# Side-chain swaps in a nanobody against a DUF6970 protein

The starting design was a 115-residue nanobody (VHH) that met its target, a DUF6970 domain-containing protein from Bacteroidota, with all three CDR loops and a little framework.

Target: MKLIIGLLACSLALMSCSDIDPDAPDCIKHSIRGFRSTTACDEGANVKEYLFQNQLVYVFDPGTCGADMTSEVMDEGCETLGYLGGIAGNTIINGDSFSGADYQRTIWKN

Starting nanobody: QVQLQESGGGLVQAGGSLRLSCAVSGITVSLYYMYWYRQAPGKQRELVAIIPISGYPDYADSAKGRFTISRDNTKNTVYLQMDNLKPEDTAVYYCNALRKSTQYWGQGTQVTVSS

A model of the two together, with the target as the first chain:
Amino acid sequence: MKLIIGLLACSLALMSCSDIDPDAPDCIKHSIRGFRSTTACDEGANVKEYLFQNQLVYVFDPGTCGADMTSEVMDEGCETLGYLGGIAGNTIINGDSFSGADYQRTIWKN
Amino acid sequence: QVQLQESGGGLVQAGGSLRLSCAVSGITVSLYYMYWYRQAPGKQRELVAIIPISGYPDYADSAKGRFTISRDNTKNTVYLQMDNLKPEDTAVYYCNALRKSTQYWGQGTQVTVSS
């Protein structure tokens, strides 16, 4: 019986097995590479795609390793629309509450 | 060796102003989430102001409109400008730097606001 050794090789790709969804906009994928190396906590960070105000937006959640952190919200062109959370617990992006945004998919998580 | 050194505290009359500085060595402040906290005697430490790696500064309600956090990347220094000071602002003020679950703390600087 052949042992499936391919699993061991994949697990040596370690933390980089957290692949970025290839279908995300190129500028979002680039922004995620910077985000995970600088801002994102070691655990619990993610980038999620939402439908909001009839456009796709991307929420960069750094996780909870610090107090009252903020999540940057970008459009498909990587223009910043606003920041969620912080001390105030902000829920307003581009004039509307983000609580009504429709989750689509997770682009990246660690 | 990472060091965060607060300065600029002192005794000030109500309505006055102080500027706190947090001089940082061993890390680059523009790569860190930067915080000011304060702790008054007998109270829990509370968050006062945040300046993220990217985005806008944010403030506790008690500080909004009176305090301004800023960063000078060329001096590797973070500031807290405190205007219209009140006796309830009396506390030890701490600088904190956060990146990827790693935190560094300064030793604090005392601010005393007399009525």
């Amino acid at each position: 019986m052949k042992l499936i050794i391919g699993l061991l090789a994949c697990s040596l790709a370690l933390m980089s097995c957290s692949d970025i969804d290839p279908d995300a906009p190129d500028c979002i994928k680039h922004s995620i590479r910077g985000f995970r190396s600088t801002t994102a906590c070691d655990e619990g960070a993610n980038v999620k795609e939402y439908l909001f105000q009839n456009q796709l937006v991307y929420v960069f959640d750094p996780g909870t390793c610090g107090a009252d952190m903020t999540s940057e919200v970008m459009d498909e062109g990587c223009e910043t629309l606003g920041y969620l959370g912080g001390i105030a617990g902000n829920t307003i992006i581009n004039g509307d509450s983000f609580s009504g945004a429709d989750y689509q998919r997770t682009i990246w998580k660690n | 060796q990472v060091q965060l050194q607060e300065s600029g505290g002192g005794l000030v009359q109500a309505g006055g102003s102080l500027r706190l500085s947090c001089a940082v060595s061993g890390i680059t402040v523009s790569l860190y989430y930067m915080y000011w906290y304060r702790q008054a005697p007998g109270k829990q430490r509370e968050l006062v102001a945040i300046i993220p790696i990217s985005g806008y500064p944010d403030y506790a309600d008690s500080a909004k409109g009176r305090f301004t956090i800023s960063r000078d990347n060329t001096k590797n220094t973070v500031y807290l400008q405190m205007d219209n000071l009140k006796p309830e602002d009396t506390a030890v003020y701490y600088c904190n730097a956060l990146r990827k679950s790693t935190q560094y703390w300064g030793q604090g600087t005392q601010v005393t606001v007399s009525s």

Numbering is sequential along each chain, not an antibody scheme. In CDR1, Tyr33 lay against target Met69, and Tyr35 hydrogen-bonded to the backbone of target Ala67. Framework Leu47 and CDR2 Ile50 covered target Asp68 and Ile87, while other CDR2 residues reached target Thr39 and Tyr83. In CDR3, Leu98 rested on target Cys65, Gly66 and Met69, and Lys100 formed a salt bridge with target Asp42.

All structures and effects here came from comparing computed interfaces, not from measurements. Each mutant was built on, and judged against, the best design so far, called the template.

## 1. I50K and S54L

This pair was predicted to diminish binding sharply. Ile50 had covered target Asp68 and Ile87, whereas Ser54 only grazed target Glu72 and Tyr83. The mutant could not be placed reliably, so a penalty for burying lysine's charge is only a guess.

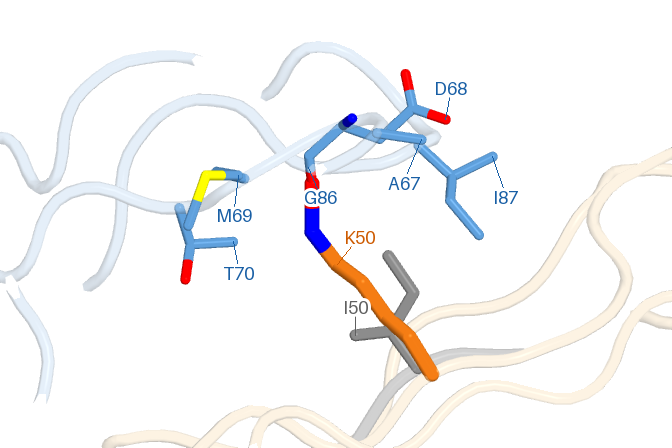
I50K near target Asp68 and Ile87, with the old side chain gray, the new one orange and target residues blue. These views use one predicted model apiece and draw its polar contacts as dashes; the text counts only contacts that most of the models share.

## 2. D58E and S101N

The predicted effect was positive, and this mutant became the template. The longer Glu58 kept CDR2's hydrogen bond to the target Ile87 backbone and also reached target Gly86. In CDR3, Ser101 had hardly engaged, but Asn101 leaned on target Asp42 and bonded to its backbone. Either swap could have supplied the gain.

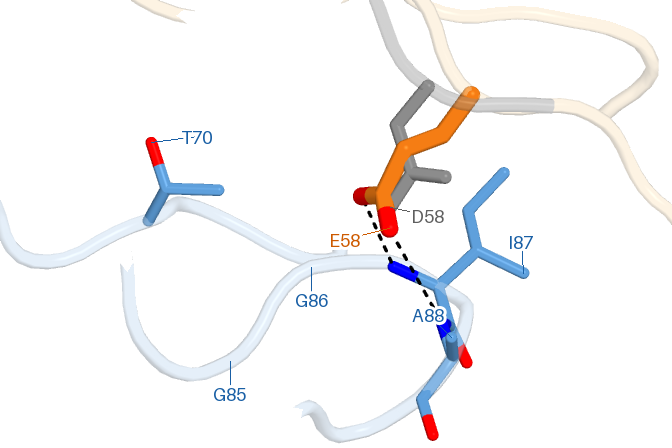
D58E beside target Gly86 and Ile87.

## 3. P57I and E58D

These swaps were expected to hurt and were dropped. Binder position 57 made no lasting contact with either residue. Asp58 lost target Gly86 but bonded to the backbones of target Ile87 and Ala88. The contacts offered no clear explanation, though removing proline may have loosened CDR2.

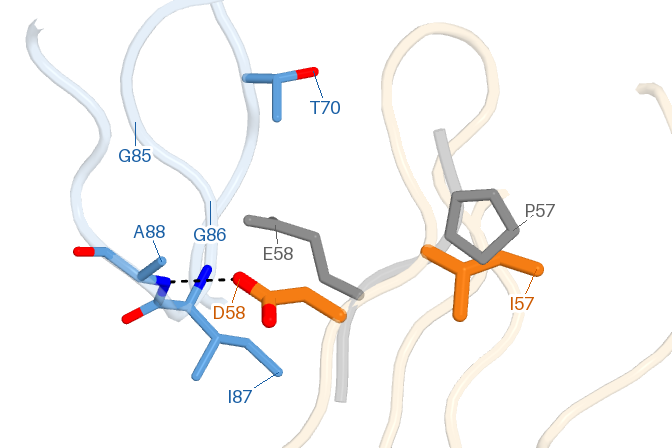
P57I and E58D near target Gly86, Ile87 and Ala88.

## 4. L98R and Q103R

The predicted effect was strongly negative, and no dependable pose emerged. Leu98 had sat on target Cys65, Gly66 and Met69, while Gln103 merely brushed that cysteine. This uncharged patch probably suits a compact hydrocarbon better than a long, charged arginine.

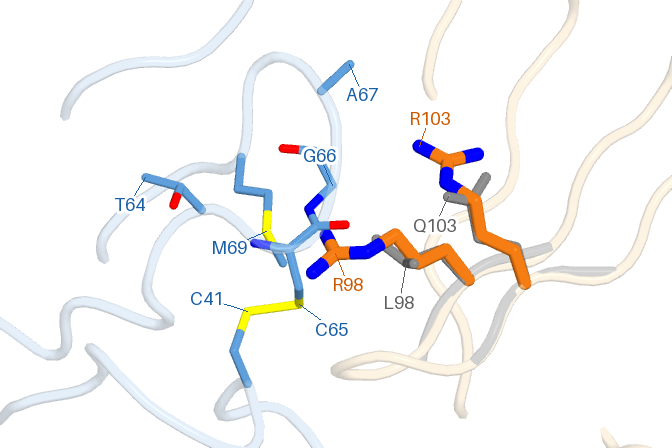
L98R and Q103R laid onto the earlier design's pose, near target Cys65, Gly66 and Met69.

## 5. Y33W and P52A

Together these were predicted to boost binding greatly, and both entered the template. Tyr33 had rested on target Met69 alone. Trp33 spread across target Thr39, Pro62, Met69 and Thr70 and hydrogen-bonded to the Thr39 backbone. Indole offers a broad face and an NH donor, making it the likelier contributor, since Ala52, like the proline, only skimmed target Thr70.

Elsewhere, binder Ser54 gained a hydrogen bond to target Tyr83 and binder Tyr56 reached target Thr70, while binder Asn101 let go of target Asp42.

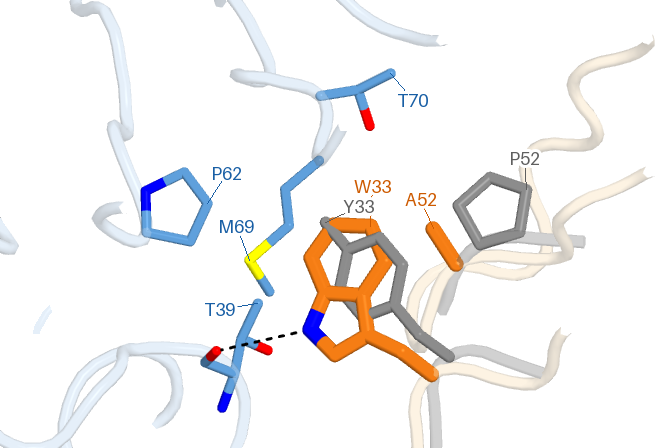
Y33W and P52A with target Thr39, Pro62, Met69 and Thr70.

## 6. S54N and L98R

This combination was expected to hurt badly. It replaced both the serine bonded to target Tyr83 and the leucine lying on target Cys65 and Gly66. The mutant's placement was uncertain, and either loss could have mattered.

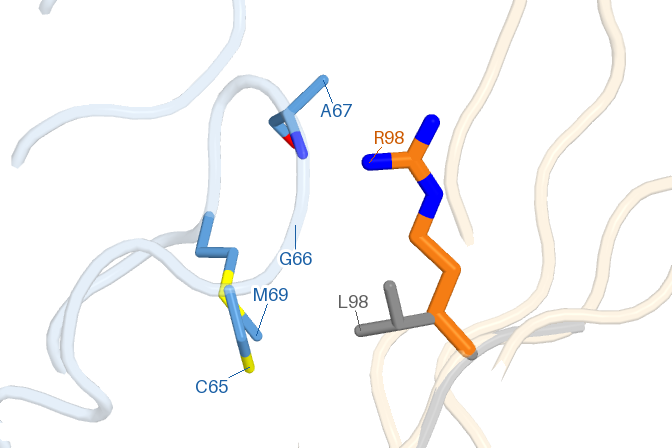
L98R overlaid on the earlier design's pose, by target Cys65 and Gly66.

## 7. L98R and Q103R

Repeated on the Trp33 template, this pair was predicted to diminish binding steeply. Arg98 left target Cys65 and Gly66 for target Met69 and the Thr39 backbone, while Arg103 made only glancing contact. Binder Trp33 lost target Pro62 and Met69, and its hydrogen bond moved from the backbone of target Thr39 to the side chain. Arginine seemingly competed with tryptophan for the same site, and new contacts from binder Ile53 and Lys100 did not compensate.

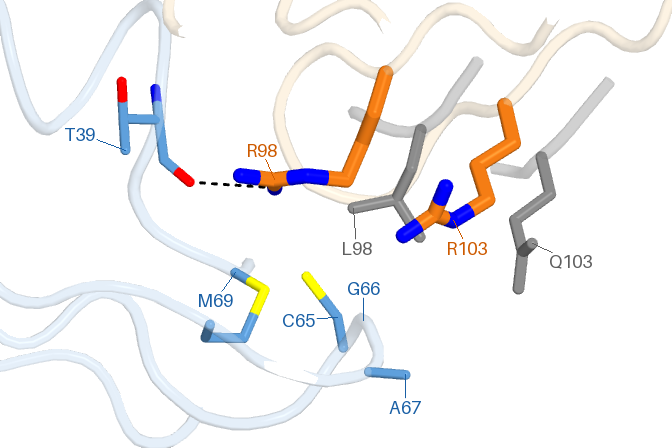
L98R and Q103R with target Thr39, Cys65, Gly66 and Met69.

## 8. Y56L and R99F

A large negative effect was predicted, without a trustworthy pose. Tyr56 had lain against target Thr70 and Tyr83, and Arg99 had bonded to the target Ser37 backbone. Leucine lacks the flat ring and phenylalanine's side chain cannot donate a hydrogen bond, so both swaps plausibly cost something.

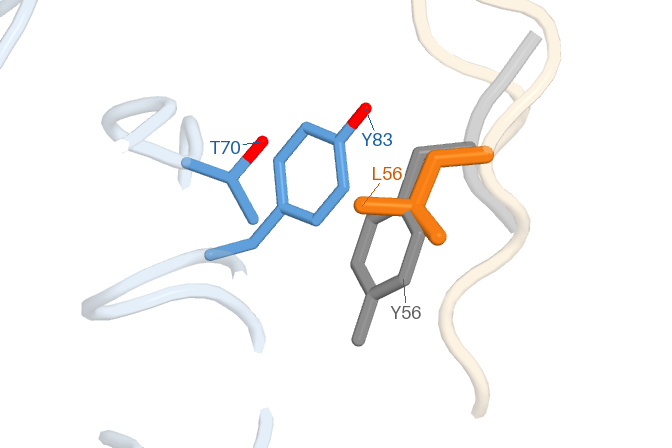
Y56L placed on the earlier design's pose, beside target Thr70 and Tyr83.

## 9. T28I and L98R

These swaps were expected to hurt severely, and the complex was poorly defined. Thr28 in CDR1 had no stable target contact, so suspicion fell mainly on removing Leu98 from target Cys65 and Gly66.

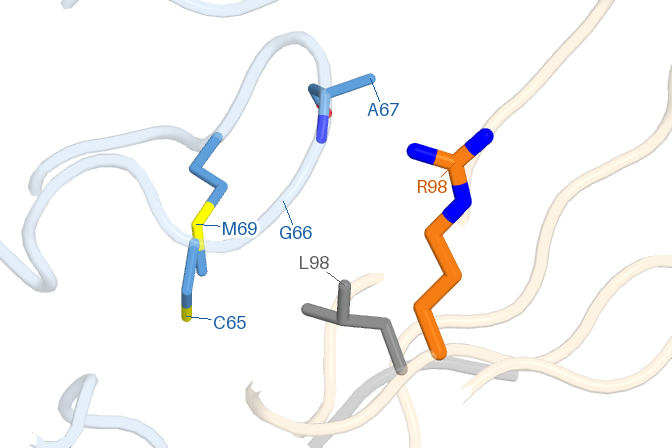
L98R near target Cys65, Gly66 and Met69.

## 10. L31K and E58D

This mutant was predicted to boost binding and became the template. Leu31 in CDR1 had grazed target Thr38, and Lys31 made no persistent contact. Asp58 kept target Gly86 and the bond to the target Ile87 backbone, and settled against that isoleucine, but gave up target Thr70 and Ala88, which Glu58 had by then reached.

The contacts did not explain the gain. Since E58D also appeared in the unfavorable mutant 3, neither acid was clearly superior.

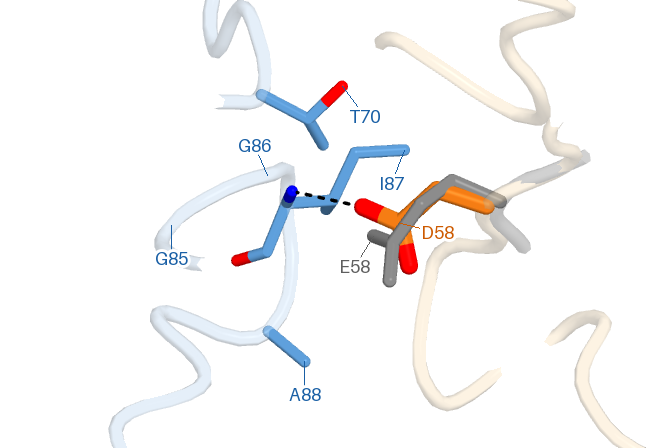
E58D with target Thr70, Gly86, Ile87 and Ala88.

## 11. I50Q and Y56D

The predicted effect was heavily negative, with no reliable placement. Both swaps made CDR2 packing residues more polar: Ile50 over target Asp68 and Ile87, and Tyr56 over target Thr70 and Tyr83. As in mutant 1, losing nonpolar surface at position 50 may have contributed.

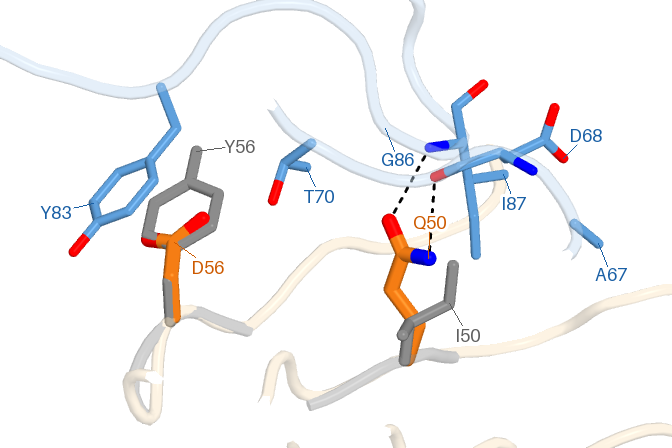
I50Q and Y56D near target Asp68, Thr70, Tyr83 and Ile87.

## 12. D58E and L98R

The two swaps were predicted to diminish binding drastically, leaving the pose unresolved. Earlier templates had accommodated Glu58 beside target Gly86 and Ile87, which pointed to arginine at the target's Cys65 and Gly66 patch as the likelier problem.

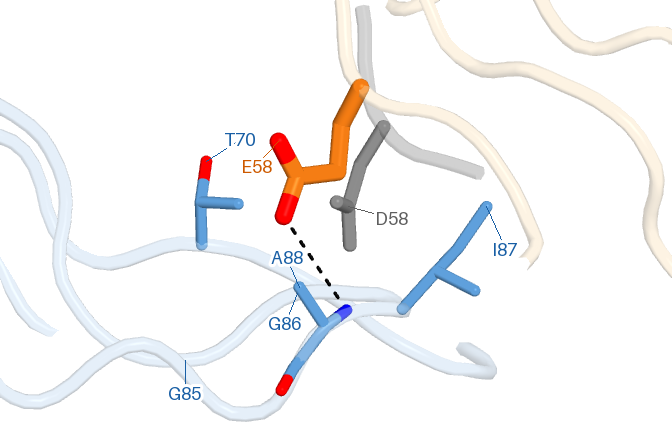
D58E next to target Gly86 and Ile87.

## 13. W33Y and N101S

Restoring these starting residues was expected to hurt a great deal. Tyr33 still touched target Thr39 and Met69 but lost target Pro62, Thr70 and the backbone hydrogen bond. Asn101 had bonded to target Asp42 in this template, whereas Ser101 scarcely reached it. Binder Ala52 remained, so it was not sufficient alone, which supported a role for tryptophan without isolating it.

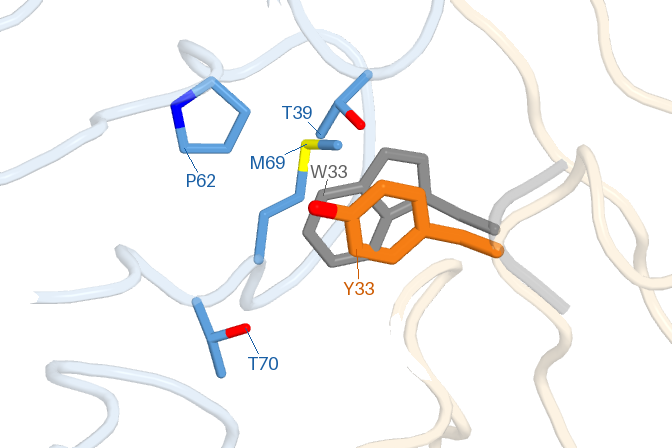
W33Y among target Thr39, Pro62, Met69 and Thr70.

## 14. I53T and D58Y

Here the predicted effect was very negative, and no convincing complex formed. Threonine offered less nonpolar surface than Ile53 had presented to target Thr39. Tyrosine may also have been too bulky for Asp58's place beside target Gly86 and Ile87.

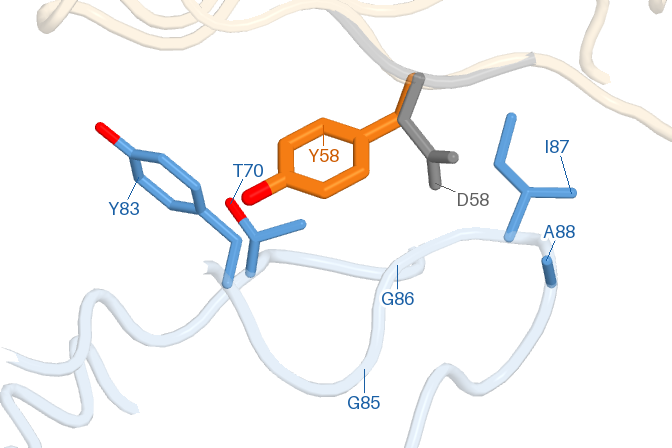
D58Y laid onto the earlier design's pose, near target Gly86 and Ile87.

## 15. S54R and L98R

Adding these arginines was predicted to diminish binding greatly, and the orientation was uncertain. The small Ser54 had nestled against target Tyr83 and bonded to it, a fit arginine might not reproduce. However, losing Leu98 from target Cys65 and Gly66 could have accounted for the whole effect.

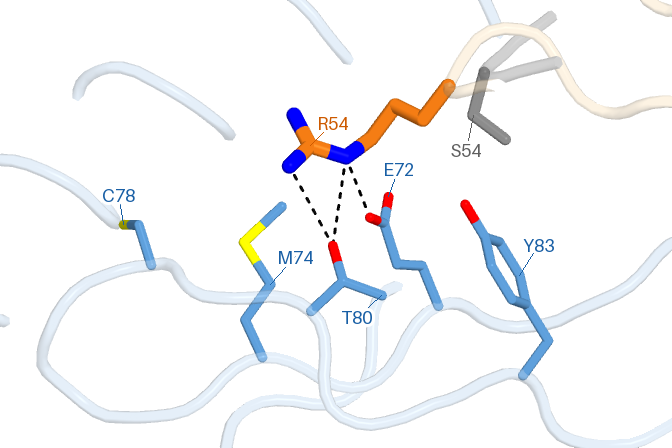
S54R with target Glu72 and Tyr83.

## 16. Y59F and R99S

This pair was expected to hurt, so the template stood. Binder position 59 only brushed target Ile87 with either ring. The short Ser99 lost arginine's bond to the target Ser37 backbone and just grazed target Thr38, the more probable cause.

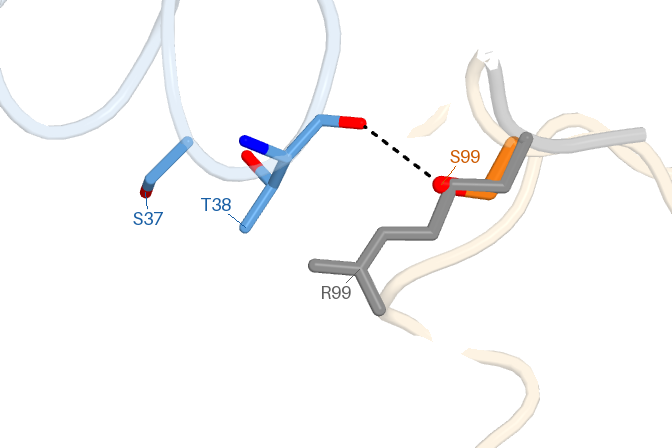
R99S beside target Ser37 and Thr38.

## What this target wants from a binder

The best design was mutant 10, carrying L31K, Y33W, P52A and S101N, with position 58 back at aspartate. Its interface was modelled confidently, and it was predicted to bind far better than the start.

Final nanobody: QVQLQESGGGLVQAGGSLRLSCAVSGITVSKYWMYWYRQAPGKQRELVAIIAISGYPDYADSAKGRFTISRDNTKNTVYLQMDNLKPEDTAVYYCNALRKNTQYWGQGTQVTVSS

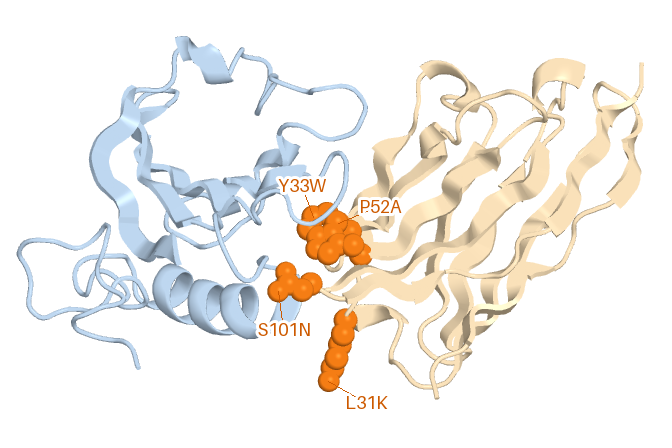
The whole final complex, with the target pale blue, the binder pale orange and side chains differing from the start as orange spheres.

The predictions favored a broad aromatic donor, tryptophan, at binder position 33, spanning target Thr39, Pro62, Met69 and Thr70. Around it they retained nonpolar packing: Leu47 and Ile50 over target Asp68 and Ile87, Ile53 on target Thr39, the Tyr56 ring on target Thr70 and Tyr83, and Leu98 on target Cys65 and Gly66.

The favored polar residues often addressed the target's backbone: Tyr35 at target Ala67, either acid at position 58 at target Ile87, and Arg99 at target Ser37. Ser54 paired with target Tyr83, while Lys100 and Asn101 engaged target Asp42.

Because swaps came in pairs, individual preferences remain inferences. The clearest thing to avoid was arginine at binder position 98, since every mutant carrying it was predicted to bind far worse. The predictions also disfavored mutants with polar replacements for binder Ile50 or Ile53, larger residues at 54, no ring at 56, tyrosine at 58, or loss of Arg99.